Editing a minibinder against a YprB ribonuclease H-like protein

The target is the YprB ribonuclease H-like domain-containing protein from the Parcubacteria group, or possibly one domain of it.

Target sequence: MPNGMRKIVFDIETKNFLSEVEKIDLALVAIHDSLTDSYSSYLEEDLAKLWPILERADMLIGFNSDHFDIPILNKYYPGDLTKIKSLDILKEIKDSYGRRMRLRRAT

Starting binder sequence: MKTEEEKLEELVEEFLDNIKVKSPPREDVEELLEEAKERGFSPEDVLRKLSELRKKPKNRKRLEAIYMLRIIIMLIMYEELLEEQ

Structure prediction before any mutation:
């Protein structure tokens, strides 16, 4: 059996871009699956094949995904994707920068 | 005289023009990010440029390559975060 975390790196393509995220239409989801070390993509009509993969993931990884990708995908998902552990790379970068700024000010 | 945005766009478009498979080798993506860094651009800047490029009609035929490049960049960025850099 494979050891370690199953991580899904994901990115979405949209048909439009609007400030109101709930109005944005999904075109495609691209993923990397650490279990298979493989890349795949899913059109809107193929999302039923994606959901089991996300549901079995130990962590979802994206960029600005907590504010953009996840809310958009949740429009199509019959549950709540926010229940899956998520690492937002942009959020992690901002948190790291904040720590460095506090350390420099203290010295 | 080229702007910083035009310099980054040329670098990324040249990379996309030279992709022979839909998923570029990781080593090539690492080289792209290093070249970008030498020119003062972060991996975040490259991701943002790719988002802009996929809106252009000429890139419609290579959208899958753009998504895969973005995924590989995200994977590299995640691994760097684990190293506590």
């Amino acid at each position: 059996m494979p050891n370690g975390m199953r991580k899904i790196v994901f990115d979405i393509e949209t048909k439009n871009f609007l400030s109101e995220v709930e109005k944005i239409d999904l075109a495609l989801v691209a993923i990397h699956d650490s279990l298979t070390d493989s890349y795949s993509s899913y059109l809107e009509e193929d999302l039923a094949k994606l959901w089991p993969i996300l549901e079995r993931a130990d962590m979802l990884i994206g960029f600005n995904s907590d504010h953009f990708d996840i809310p958009i995908l949740n429009k199509y998902y019959p549950g709540d994707l926010t229940k899956i552990k998520s690492l937002d790379i942009l959020k992690e970068i901002k948190d790291s920068y904040g720590r460095r700024m506090r350390l420099r000010r203290a010295t | 005289m080229k702007t910083e945005e035009e310099k980054l766009e040329e670098l990324v478009e040249e990379f996309l023009d030279n992709i022979k498979v839909k998923s570029p080798p990781r080593e090539d993506v690492e080289e792209l990010l290093e070249e970008a860094k030498e020119r003062g651009f972060s991996p975040e800047d490259v991701l943002r440029k790719l988002s802009e490029l996929r809106k252009k009609p000429k890139n419609r035929k290579r959208l899958e390559a753009i998504y895969m490049l973005r995924i590989i960049i995200m994977l590299i960025m995640y691994e760097e975060l684990l190293e506590e850099q």

All structures and outcomes below come from a structural model, so they are plausible predictions that no measurement has verified.

1. Q: What do p.Ile72Leu, p.Leu75Phe and p.Tyr78Phe, all in the binder's fourth helix, do to the starting design? A: Predicted binding is greatly reduced. Leu72 only grazes target Tyr39, and Phe75 only grazes target Val9 and His32, where the old side chains sit snugly. Phe78 keeps target Lys7, Ile61 and Leu87 but loses Met59. All three edits preserve hydrophobic character, so shape may matter here, though none can be blamed alone. The start remains the running best.

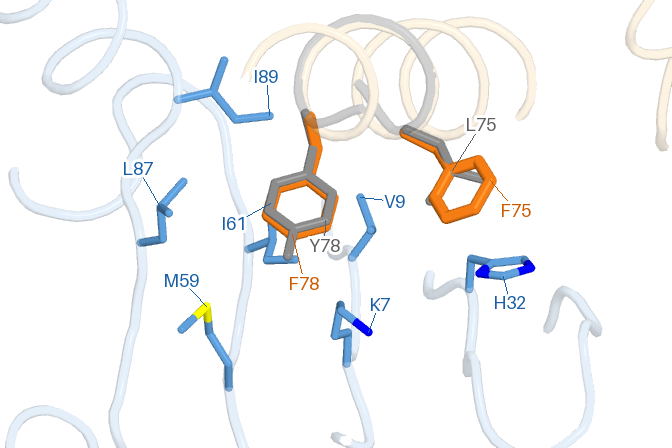
Binder edits p.Tyr78Phe and p.Leu75Phe are shown near target Lys7, Val9, His32 and Met59, with old side chains gray, new ones orange and target residues blue. Dashes in these pictures mark polar contacts in a single prediction; a bond that most other predictions lack is treated as absent in the text.

2. Q: How does the binder fare with p.Arg54Lys in helix 3 and p.Glu64Gln and p.Ile71Lys in helix 4? A: It falls far behind in the prediction. Lys54 keeps arginine's salt bridge to target Asp11 but not to Glu13, and Gln64 loses a faint contact with target Ser41. Ile71 lies against the target's strands, touching Val9, Phe10, Asp11, Ala30, His32 and Tyr39. Lysine there loses Phe10, Asp11 and His32 while gaining Ile31. A charge in this largely nonpolar patch is a likely cost, although the step does not isolate it.

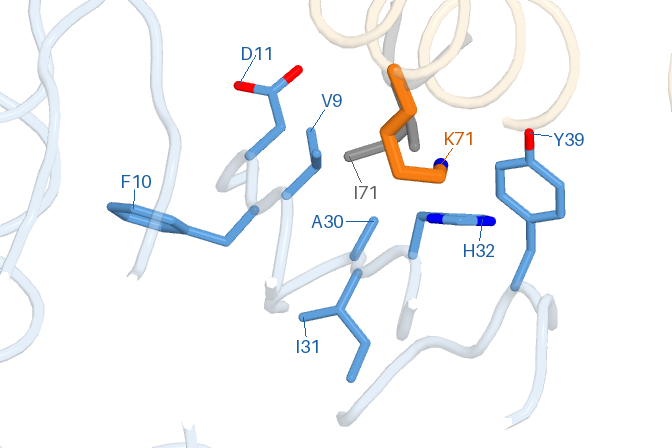
Binder edit p.Ile71Lys is shown with target Val9, Phe10, Asp11, Ala30, His32 and Tyr39.

3. Q: What follows from p.Ser23Asp in a loop, with p.Arg70Ala and p.Leu75Tyr in helix 4? A: The result is a much poorer predicted binder. Asp23 rests more firmly on target Tyr39, and Tyr75 adds a hydrogen bond to target His32. However, Ala70 cannot replace arginine's salt bridge to target Asp11, and binder Ile71 slips off Phe10 and Asp11. Leaving that acid without one of its partners may outweigh the gains.

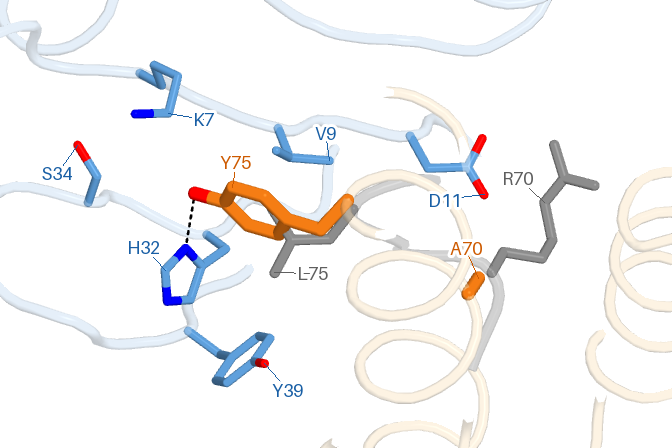
Binder edits p.Leu75Tyr and p.Arg70Ala are shown with target Val9, Asp11 and His32.

4. Q: What happens with p.Arg54Lys, p.Arg70Tyr and, at the binder's C-terminus, p.Gln85Phe? A: Predicted binding is reduced. Lys54 bridges only to target Asp11, giving up Glu13 and a hydrogen bond to the Ile12 backbone. Tyr70 lies against Asp11 but offers no opposite charge, and binder Ile71 loses target Phe10, Asp11 and His32. Neither residue at position 85 holds a steady contact. As in step 3, losing Arg70 coincides with looser packing next door, which suggests a role without proving it.

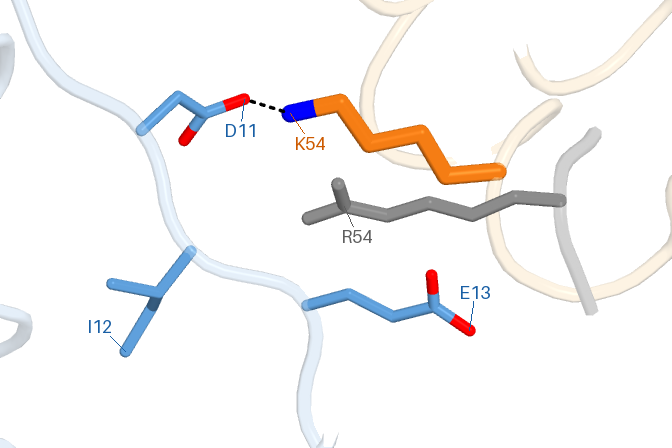
Binder edit p.Arg54Lys is shown with target Asp11, Ile12 and Glu13.

5. Q: What is the effect of p.Glu44Trp in helix 3, with p.Glu64Val and p.Met74Phe in helix 4? A: This design comes out behind in the prediction. Trp44 extends its reach from target Phe63 to Leu90 and Ile93, while Val64 loses the light touch on target Ser41. Phe74 meets the same target residues as methionine: Val9, Asp11, Phe63 and Ile89. The contacts do not explain the decline, though a rigid ring might fit less comfortably than a flexible chain.

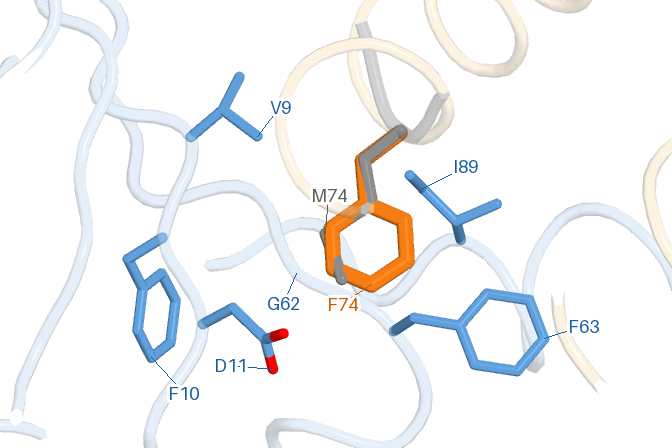
Binder edit p.Met74Phe is shown with target Val9, Asp11, Phe63 and Ile89.

6. Q: What does p.Tyr67Ala do alone in helix 4? A: Predicted binding is improved, and this becomes the running best. Tyrosine touches target Glu13 and Leu28, whereas alanine keeps only Glu13. Nearby, binder Arg60 gains target Leu43, Glu64 gains Ser41 and Met68 gains Ala30, although Ile71 loses His32. Removing the bulky ring probably lets this stretch of helix settle against the target, and alanine also favors helical structure.

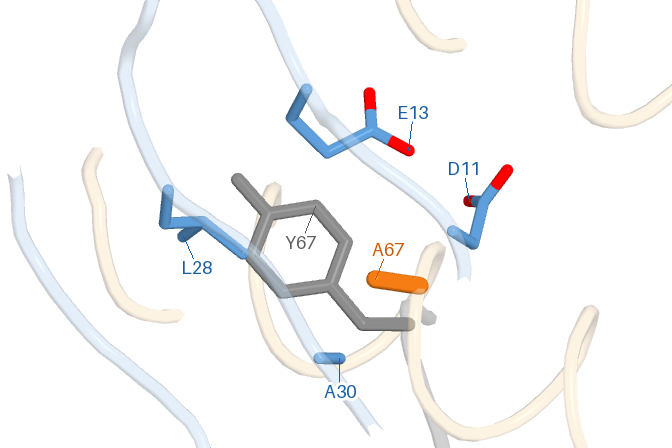
Binder edit p.Tyr67Ala is shown with target Asp11, Glu13, Leu28 and Ala30.

7. Q: With Ala67 carried forward, what does p.Arg54Tyr do in helix 3? A: Predicted binding is essentially unchanged, so the running best stays. Arginine's salt bridges to target Asp11 and Glu13 disappear, along with its hydrogen bond to the Ile12 backbone. Tyrosine still lies against Glu13 and Phe17, and it bonds to the Thr14 backbone. Binder Arg70 picks up a bridge to Glu13. Either the new contacts compensate, or the old bridges contribute little.

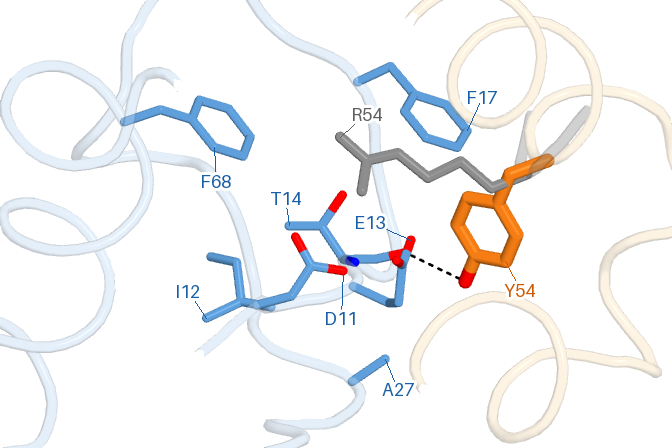
Binder edit p.Arg54Tyr is shown with target Asp11, Glu13, Thr14 and Phe17.

8. Q: How does the neighboring edit p.Lys55Asn compare with the running best? A: The two are about level in the prediction, and the edit is not kept. Lysine rests on Phe17 in a target loop, while the shorter asparagine has no lasting contact. Binder Arg54 also loses its bridge to target Asp11, and Arg60 gains a hydrogen bond to the target's Lys15 backbone. The contact between position 55 and Phe17 appears dispensable.

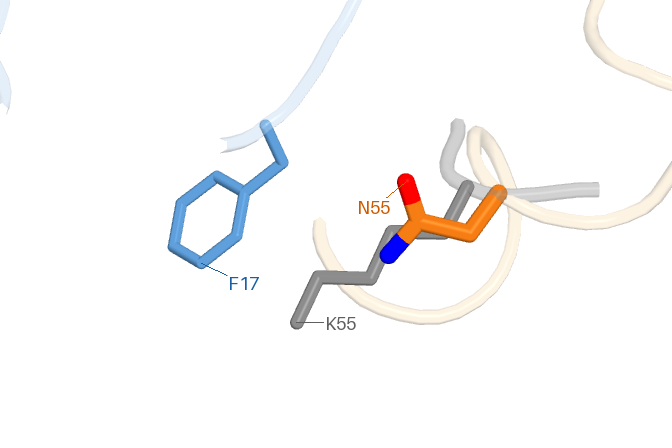
Binder edit p.Lys55Asn is shown with target Phe17.

9. Q: What comes of p.Arg48Ser in helix 3, with p.Ala67Leu and p.Leu75Phe in helix 4? A: They make a poorer predicted binder. Ser48 loses faint contacts with target Phe63 and Leu90. Position 75, already loosely engaged with target Val9, His32 and Tyr39, now skims only Val9. Leu67 adds target Leu28 and Ala30, but binder Glu64 loses Ser41, reversing a gain from step 6. This fits a preference for a small residue at 67, though the other edits may contribute.

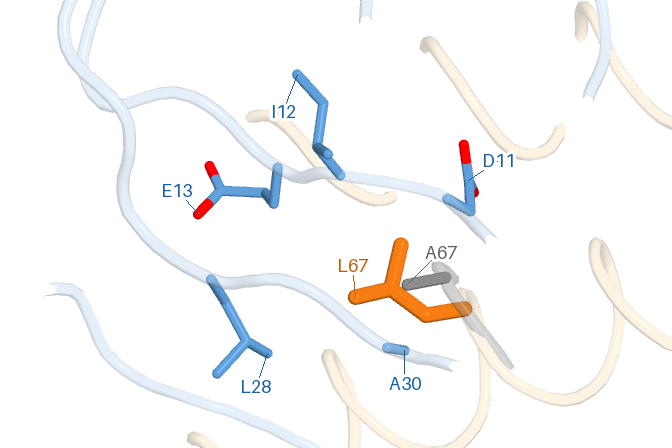
Binder edit p.Ala67Leu is shown with target Glu13, Leu28 and Ala30.

10. Q: What does p.Leu63Phe change in helix 4? A: Predicted binding stays about the same, and leucine is retained. Both side chains lie against target Glu13. Binder Glu64 gains target Leu28, while Ser23 and Arg60 lose target Tyr39 and Leu43. A larger nonpolar group seems to offer nothing extra beside an acidic residue.

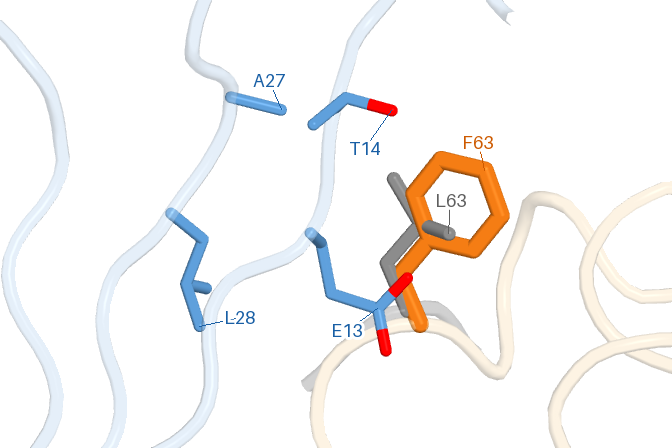
Binder edit p.Leu63Phe is shown with target Glu13, Thr14 and Leu28.

11. Q: How do p.Glu64Ile, p.Ile71Tyr and p.Leu75Val, along helix 4, affect the design? A: Predicted binding is sharply reduced. The model cannot place the binder with confidence, so the new contacts are unknown. Isoleucine cannot form Glu64's hydrogen bond to target Ser41, and valine shortens an already loose contact at 75. Tyrosine may be too large for the space Ile71 fills against target Val9, Ala30 and Tyr39, but that remains an inference.

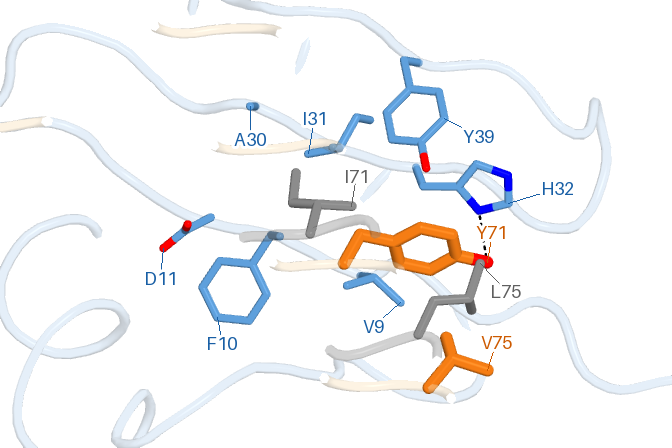
Binder edits p.Ile71Tyr and p.Leu75Val are shown with target Val9, Ala30, His32 and Tyr39.

12. Q: What do p.Leu63Lys, p.Ile71Val and p.Ile72Ala do in the same helix? A: The design comes out ahead in the prediction and becomes the running best. Lys63 stays against target Glu13 and adds a hydrogen bond to the Thr14 backbone. Val71 keeps all of isoleucine's partners and regains target His32, while Ala72 still touches target Tyr39. Binder Met68 gains target Ser41, and Leu75 firms up against target Val9. Smaller side chains may let the helix seat more closely, but the credit belongs to the three edits together.

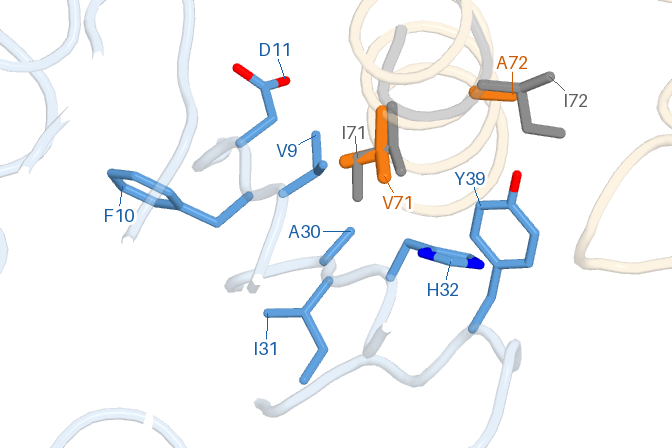
Binder edits p.Ile71Val and p.Ile72Ala are shown with target Val9, Ala30, His32 and Tyr39.

13. Q: With those edits carried forward, what does p.Arg54Ser do? A: It leaves predicted binding roughly unchanged and is not adopted. Serine makes only a hydrogen bond to target Glu13, replacing two salt bridges and the bond to the Ile12 backbone. Arg54 thus seems less important than its contacts suggest, perhaps because pairing charges barely repays the cost of removing their water. This also weakens the case for blaming Lys54 in steps 2 and 4.

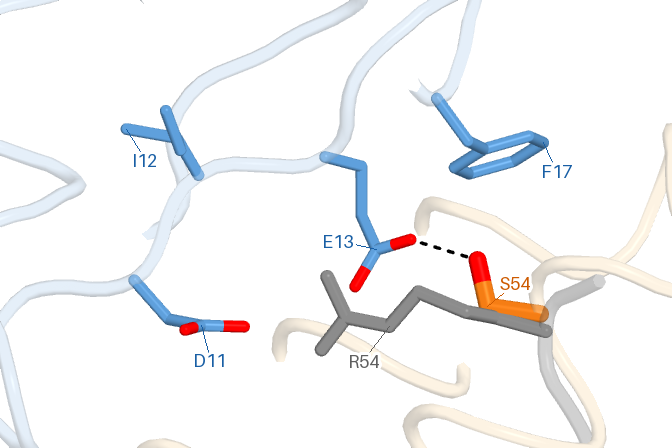
Binder edit p.Arg54Ser is shown with target Asp11, Ile12 and Glu13.

14. Q: What about p.Arg48Met and p.Arg54Phe in helix 3, with p.Glu84Arg at the end of helix 4? A: The prediction is close to a tie, and the running best stands. Met48 only brushes target Phe63, where arginine makes firm contact. Phe54 trades polar bonds for packing on target Glu13 and Phe17, and binder Arg70 again bridges to Glu13. Arg84 replaces a salt bridge to target Arg100 with a nearby like charge. These positions appear tolerant, although opposing effects could be cancelling.

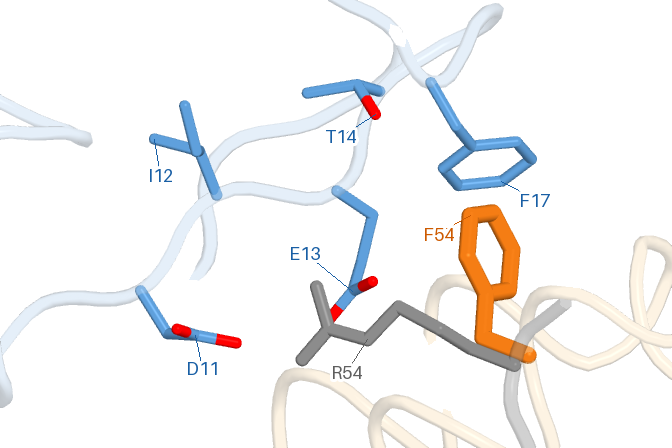
Binder edit p.Arg54Phe is shown with target Asp11, Glu13 and Phe17.

15. Q: What does p.Met74Ile do alone in helix 4? A: Predicted binding is reduced. Methionine spans target Val9, Asp11, Gly62, Phe63 and Ile89. The shorter, branched isoleucine loses Asp11 and Ile89, and a new contact from binder Tyr78 to Ile89 does not make up for it. Together with step 5, this suggests that the site suits a long, flexible, unbranched side chain.

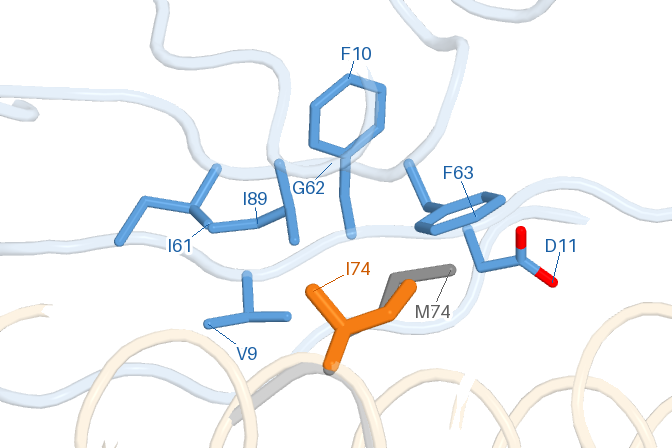
Binder edit p.Met74Ile is shown with target Val9, Asp11, Gly62, Phe63 and Ile89.

16. Q: How does the binder respond to p.Ser23Gln in the loop, p.Arg48Met in helix 3 and p.Val71Met in helix 4? A: It becomes a poorer predicted binder. Gln23 keeps target Tyr39 and adds a hydrogen bond to the Asp37 backbone, and Met48 still rests on target Phe63. Met71 loses target His32, while binder Met68 and Ala72 lose target Ser41 and Tyr39. The longer chain at 71 may prop the helix away from the strands, though it is not tested alone.

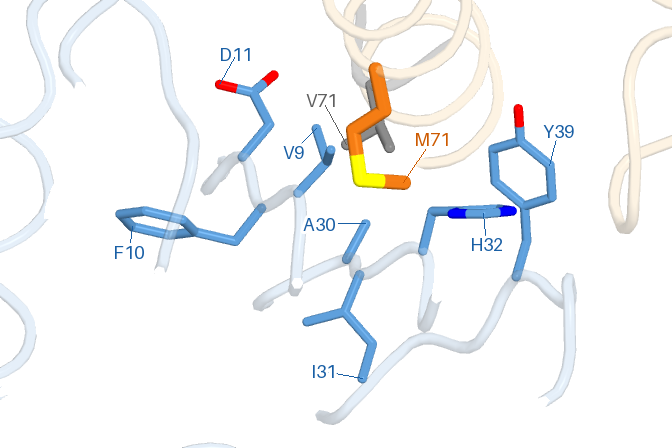
Binder edit p.Val71Met is shown with target Val9, Ala30, His32 and Tyr39.

The overall best is the design from step 12, carrying p.Leu63Lys, p.Tyr67Ala, p.Ile71Val and p.Ile72Ala. It is a far better predicted binder than the start, and its interface is modelled with confidence.

Final binder sequence: MKTEEEKLEELVEEFLDNIKVKSPPREDVEELLEEAKERGFSPEDVLRKLSELRKKPKNRKRKEAIAMLRVAIMLIMYEELLEEQ

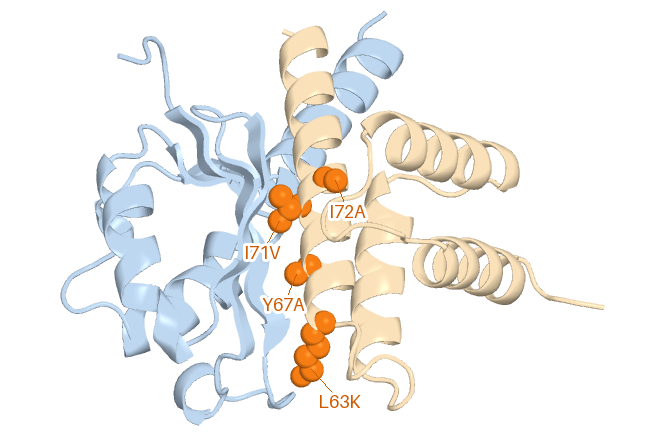
The whole final complex is shown with the target pale blue, the binder pale orange and the side chains that differ from the start as orange spheres.

What does this target want from a binder? The predictions favor a helix lying close against its strands, with small side chains where the two meet. In the binder, that means alanine at 67 and, on the evidence of combined edits, valine at 71 and alanine at 72. Position 74 does best with methionine, reaching across target Val9, Asp11, Phe63 and Ile89. Binder Leu75 and Tyr78 continue the packing over target Val9, His32, Met59, Ile61 and Leu87, and no design replacing either comes out ahead.

Among the binder's polar residues, the predictions favor keeping Arg70 opposite target Asp11 and Glu64 beside target Ser41, with Lys63 near the Thr14 backbone, although none of these is isolated. Binder positions 54 and 55 allow more freedom. The choices to avoid are bulk at 67, a long, charged or aromatic residue at 71, rings at 75, and a branched or rigid replacement for Met74. Close fit along helix 4 appears to matter more to predicted binding than added contacts.